Scientist: A methionine lies on a helix of the target, an HPt domain-containing protein from bacteria, just before a glycine-rich stretch. The binder is a nanobody aimed at that surface.

Target: MEERRFKVYVDSELSEIVPVFLSNRRKDIELISRALESEDFESIKRVGHMMKGSGGGYGFDFITDLGRKIEEAAGKRDEVRVRRYMEELLLFLDTVEVVYR

Starting nanobody: DVQLVESGGGSVQAGGSLRLSCAASGRTSSIYEIAWFRQAPGKEREFVVAILVKFGYASYADSVKGRFTISVDNAKDTVYLQMNSLKPEDTAVYYCAALALNEERNKFKLYWGLGTQVTVSS

Colleague: That is the target's M50, covered by the binder's Y32, L52 and F55. Numbering runs sequentially along each chain, not by an antibody scheme. CDR3 lies over the target's glycines, Y58 and I17, while the framework meets its E16 and V20. All structures and binding effects here come from computation, not measurement.

Scientist: Each step mutates the template, the best design so far. Does S59->K make the nanobody a weaker binder?

Colleague: Yes, far weaker in the prediction. S59 in CDR2 hydrogen-bonds to the target's N24, and with lysine no reliable binding arrangement emerges. The long, charged side chain probably cannot replace that compact polar contact. S59 stays.

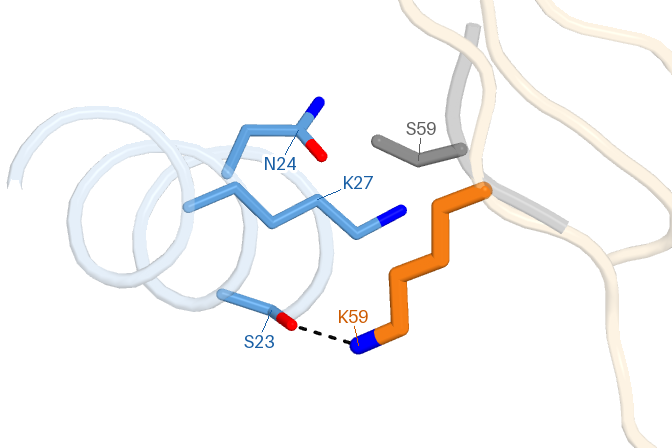
S59->K beside target S23, N24 and K27, with the old side chain gray, the new one orange and target residues blue. Here and below, any dashes link polar atoms that lie close in one sampled model; the discussion ignores those that don't recur across predictions.

Scientist: After F108->Q, does it bind more or less avidly?

Colleague: Apparently neither; predicted binding is about the same. In CDR3, F108 rests on the target's G53, S54 and G57, whereas glutamine meets G57 and Y58, perhaps an even trade. The template keeps F108.

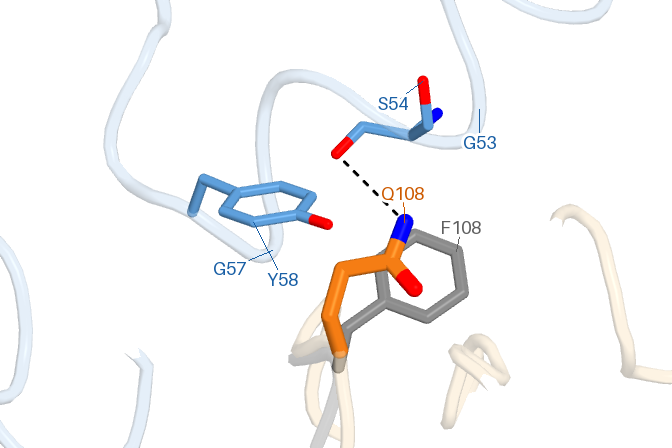
F108->Q with target G53, S54, G57 and Y58.

Scientist: Is K107->E bad news for binding?

Colleague: Yes, it is predicted to bind worse. K107 in CDR3 only grazes the target's G57, yet the glutamate variant cannot be placed with confidence. That faint contact doesn't explain it, though repulsion from acidic target residues might. K107 stays.

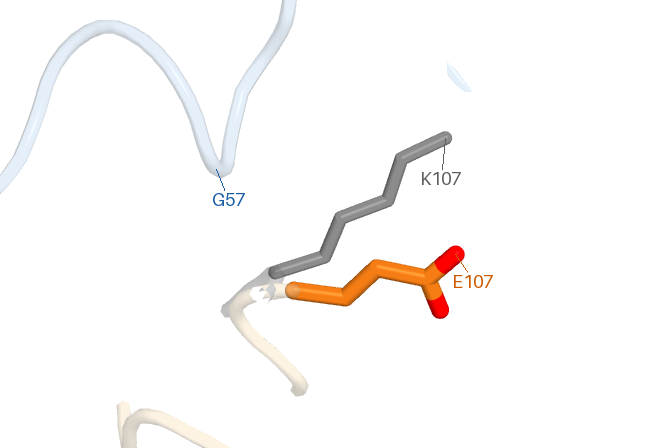
K107->E overlaid on the earlier design's pose, near target G57.

Scientist: Is the Y32->F variant worth pursuing?

Colleague: Yes, it is predicted to bind far better. This CDR1 ring moves from the target's M50 and S54 to G53 and S54, and binder Y57 gains a hydrogen bond to target D28. Without its hydroxyl, the ring may sit more comfortably against the backbone that glycine leaves exposed. F32 joins the template.

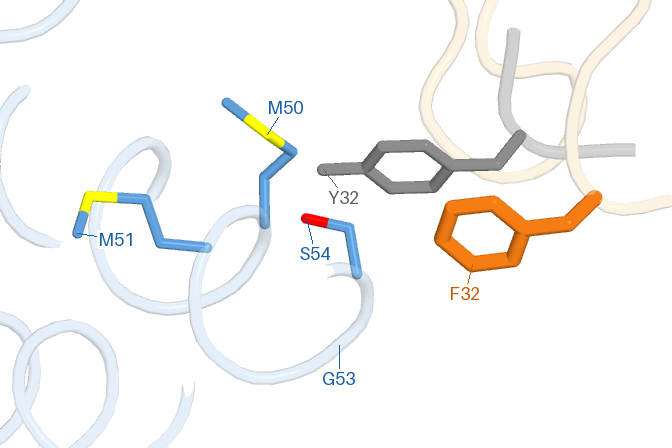
Y32->F with target M50, M51, G53 and S54.

Scientist: How does F32->H affect recognition of the target?

Colleague: Modelled recognition suffers. Phenylalanine lies against the target's G53 and S54, while histidine just brushes G53. A smaller, more polar ring seems to cover this patch poorly, so F32 remains.

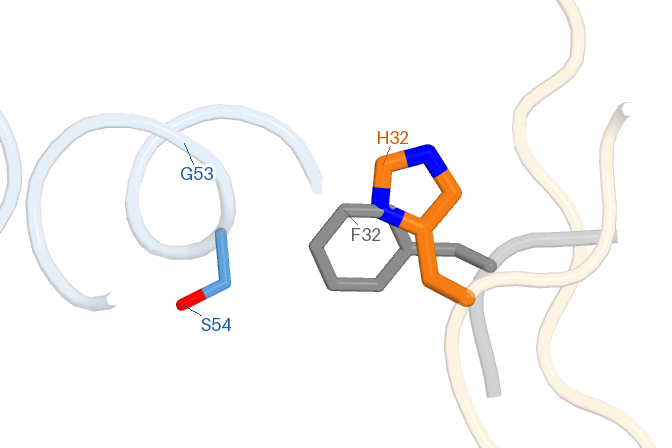
F32->H beside target G53 and S54.

Scientist: Before I put Y57->R on the order sheet, does it hurt binding?

Colleague: No, it is predicted to help. Y57 in CDR2 hydrogen-bonds to the target's D28 and leans on M50. Arginine instead forms a salt bridge with D28, which apparently outweighs both the lost packing and the nearby positive charge of target R25. R57 is carried forward.

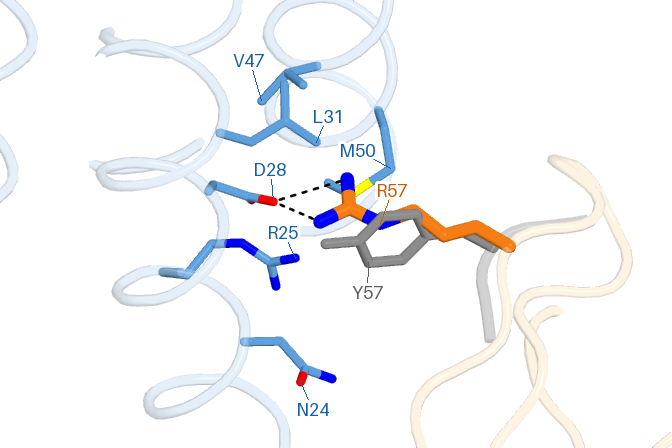
Y57->R among target N24, R25, D28, L31, V47 and M50.

Scientist: Does F55->L weaken binding?

Colleague: Yes, computed binding is much weaker. F55 in CDR2 spans the target's H49 and M50. Leucine reaches only M50, and binder F32 also loses target G53. Being hydrophobic seems insufficient without the ring's breadth, and F55 stays.

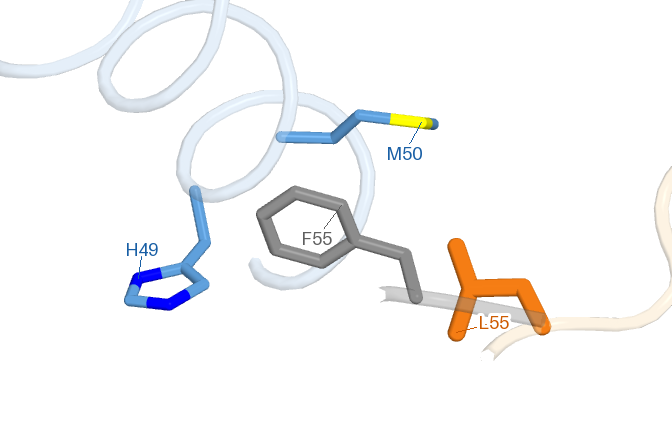
F55->L with target H49 and M50.

Scientist: After R57->N, is binding more or less avid?

Colleague: Far less avid, the prediction suggests. Asparagine touches the target's M50 but gives up the salt bridge to D28. Tyrosine and arginine can both reach D28, so asparagine is probably too short, as well as uncharged. The template keeps R57.

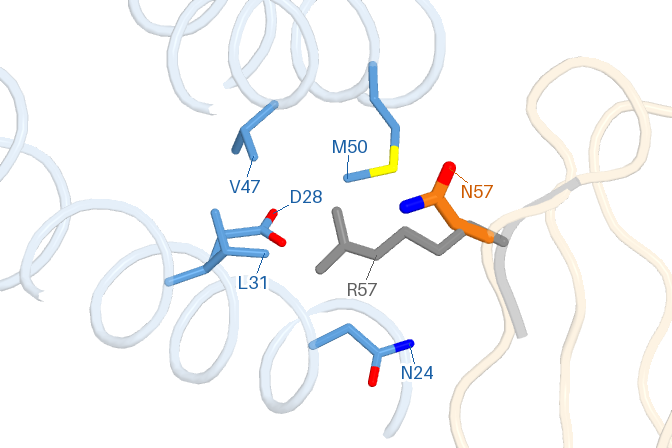
R57->N among target N24, D28, L31, V47 and M50.

Scientist: Is L99->V bad news?

Colleague: Neither good nor bad for predicted binding. L99 in CDR3 contacts the target's Y58. Valine contacts I17 instead, and binder L110 picks up target L14. One hydrophobic arrangement seems to substitute for another, and L99 stays.

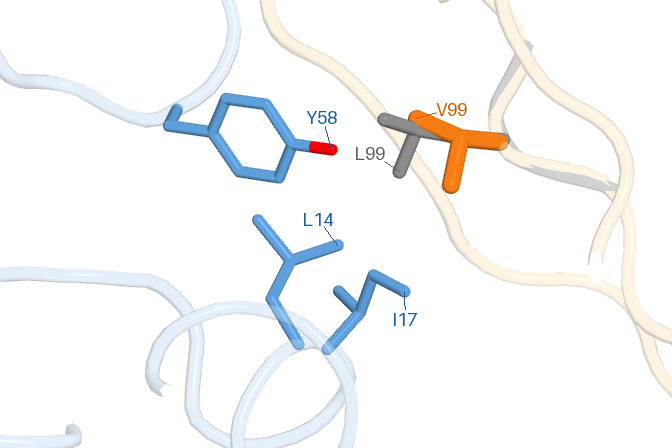
L99->V with target L14, I17 and Y58.

Scientist: Is A58->T worth pursuing for binding?

Colleague: Yes, it is expected to bind better. Neither residue at this CDR2 position makes a lasting contact with the target, so the contacts don't explain the gain. Threonine might steady the strand carrying the binder's R57 and S59, but that is conjecture. T58 enters the template.

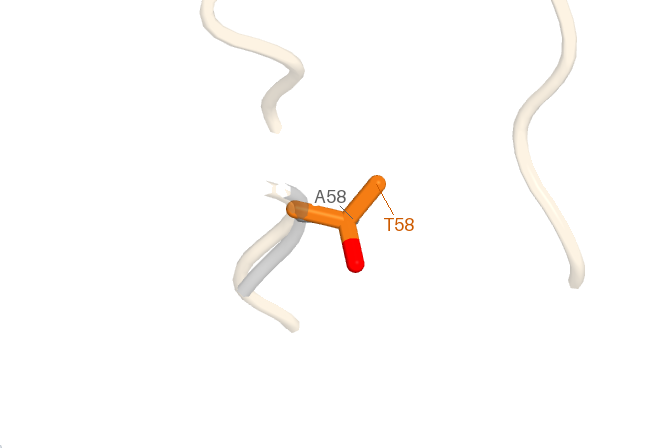
A58->T, with no target residue close enough to be drawn.

Scientist: What does K109->F do to recognition?

Colleague: Predicted recognition suffers badly. K109 in CDR3 skims the target's E13 and L14, while phenylalanine settles against E13. Binder E33 gains a hydrogen bond to target Y58, and binder K107 a salt bridge to target D11. However, neighbouring F108, which in this template contacts the target's L14 and Y58 and makes a backbone hydrogen bond with G57, loses those interactions. That loss probably dominates. K109 stays.

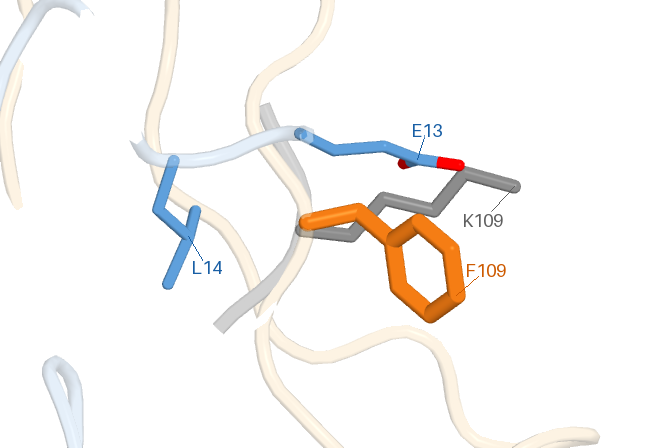
K109->F beside target E13 and L14.

Scientist: Before I order K109->R, does it hurt binding?

Colleague: No, it is essentially neutral in the prediction. Arginine turns lysine's glancing contact into packing and a salt bridge with the target's E13. The cost of taking those charges out of water may cancel the benefit. The template is unchanged.

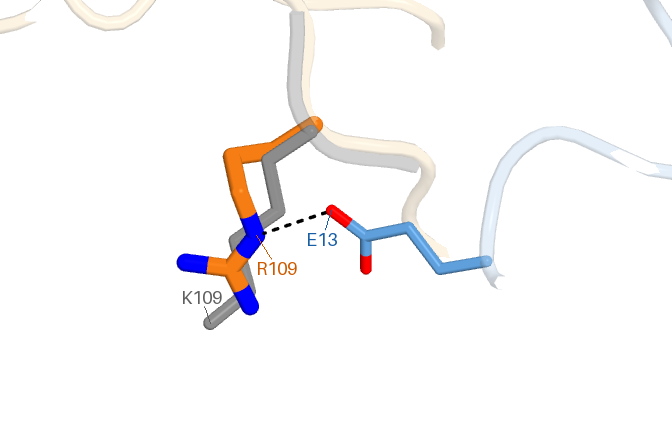
K109->R beside target E13.

Scientist: Does F108->Y make a weaker binder?

Colleague: Yes, a far weaker one as modelled. Tyrosine lies on the target's G56 and G57, giving up phenylalanine's packing against L14 and Y58 and its backbone bond to G57. Binder E33 bonds to target Y58 and binder K109 meets target E13, without making up the difference. The added hydroxyl may force the ring to relocate. F108 stays.

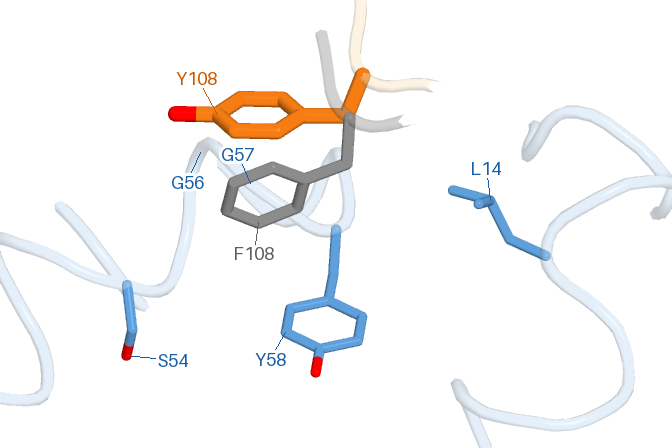
F108->Y with target L14, S54, G56, G57 and Y58.

Scientist: After L99->P, does it bind more or less avidly?

Colleague: Much less avidly, by prediction. Proline keeps the contact with target Y58 and adds I17, but the nanobody shifts. Its E33, K107 and L110 gain contacts with the target's Y58, D11 and L14, respectively. Meanwhile F32 leaves target G53, and F108 loses target L14 and the G57 backbone bond. Since valine is tolerated, proline's backbone constraint is the likely problem. L99 remains.

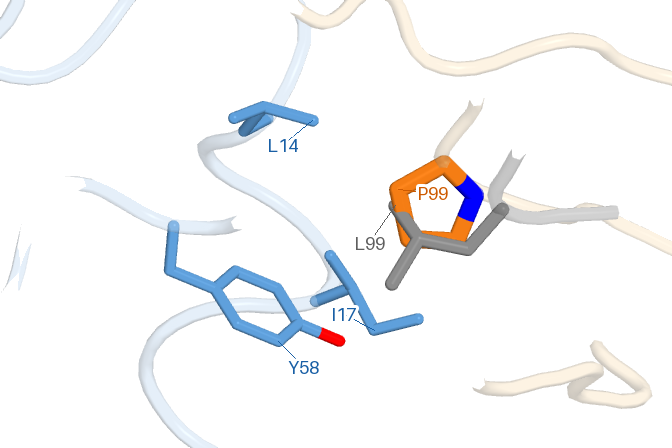
L99->P with target L14, I17 and Y58.

Scientist: Is the F32->N mutation bad news?

Colleague: Yes, very bad for predicted binding. The ring's packing against the target's G53 and S54 disappears, and asparagine finds no stable partner. Binder F108 also loses target L14 and its G57 backbone bond. As with histidine, this suggests the patch prefers a nonpolar ring. F32 stays.

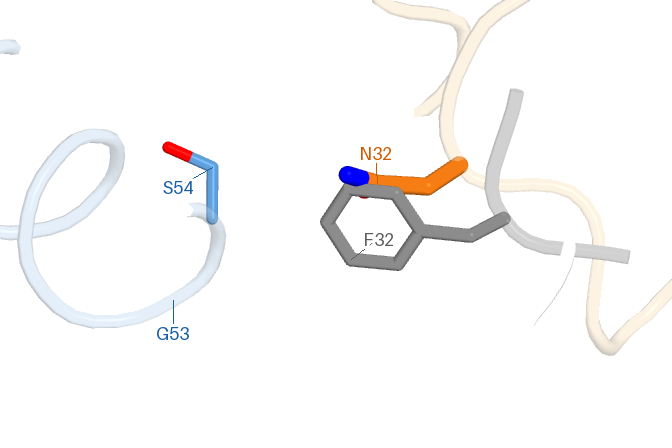
F32->N beside target G53 and S54.

Scientist: Is L52->F worth pursuing?

Colleague: No, it is computed to bind worse. L52 in CDR2 sits against the target's M50, which phenylalanine hardly reaches, and binder F32 comes off target G53 and S54. The bulkier side chain may crowd its neighbours. The template keeps L52.

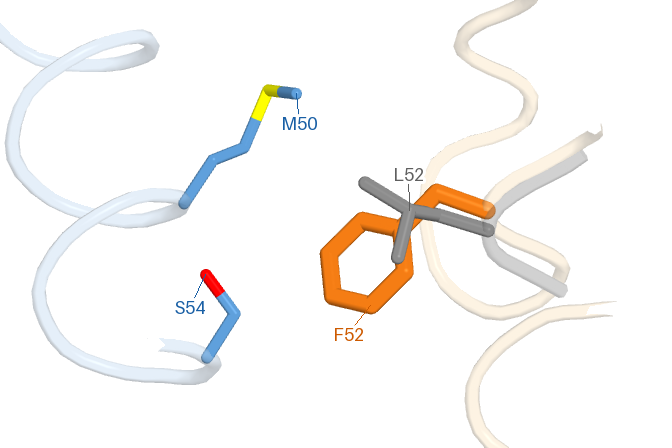
L52->F with target M50 and S54.

Scientist: How does F108->I change recognition?

Colleague: Modelled recognition falls sharply. Isoleucine still touches the target's L14, G57 and Y58, and binder L99 gains target I17, but the G57 backbone bond goes, as does binder F32's contact with target G53. Branching close to the backbone may distort the loop. Glutamine's neutral result belongs to an earlier template that lacks this bond, so it may have less to lose. F108 stays.

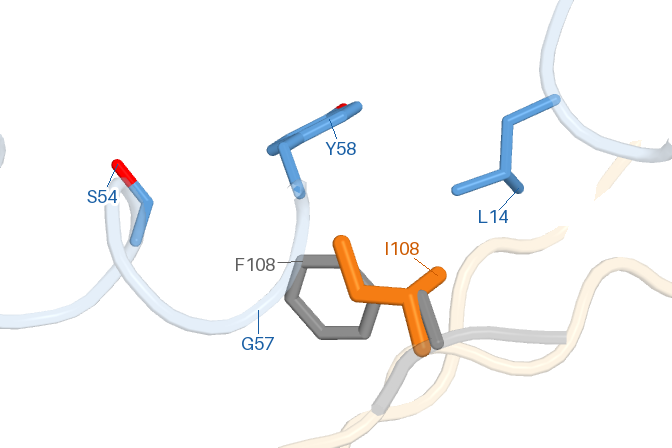
F108->I with target L14, S54, G57 and Y58.

Scientist: If I order K109->H, does binding suffer?

Colleague: No, predicted binding is about the same. Histidine rests against the target's E13 and hydrogen-bonds to it, where lysine only skims E13 and L14. As with arginine, an extra polar contact here seems to add little. K109 stays.

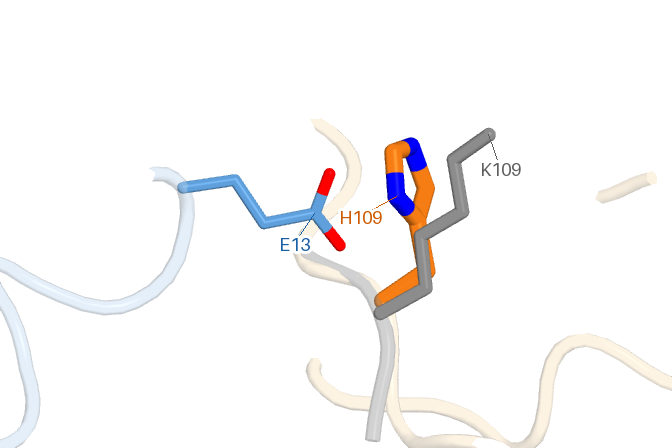
K109->H beside target E13.

Scientist: Which design is best overall?

Colleague: The one carrying Y32->F, Y57->R and A58->T. It is predicted to bind far better than the start, with a confidently modelled interface.

Its sequence: DVQLVESGGGSVQAGGSLRLSCAASGRTSSIFEIAWFRQAPGKEREFVVAILVKFGRTSYADSVKGRFTISVDNAKDTVYLQMNSLKPEDTAVYYCAALALNEERNKFKLYWGLGTQVTVSS

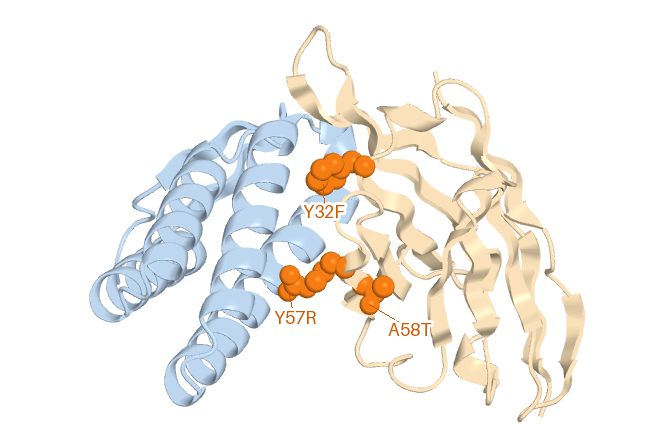
The whole final complex, with the target pale blue, the binder pale orange and the side chains that differ from the start as orange spheres.

Scientist: So what does this target want from a binder?

Colleague: The predictions favor nonpolar rings against its glycine-rich stretch: binder F32 on target G53 and S54, and binder F108 on L14, G57 and Y58, with a backbone bond to G57. Around the target's M50, they favor leucine at binder position 52 and a broad ring at 55 that also reaches H49. On the polar side, they favor a long, positive residue at 57 for target D28, threonine at 58, and a small serine at 59 for target N24.

The binder's L99 and L110 add hydrophobic contacts, with valine tolerated at 99. Framework residues F37, R45, F47 and W112 cover the target's E16, I17 and V20, though no mutation here tests them.

The predictions disfavor small polar residues at 32 or 57, a ring at 52, leucine at 55, lysine at 59 and glutamate at 107. They also warn against mutations that unseat the binder's contact with target G57: proline at 99, tyrosine or isoleucine at 108, and phenylalanine at 109. In those variants, new contacts elsewhere do not compensate for the disturbed fit along the glycines.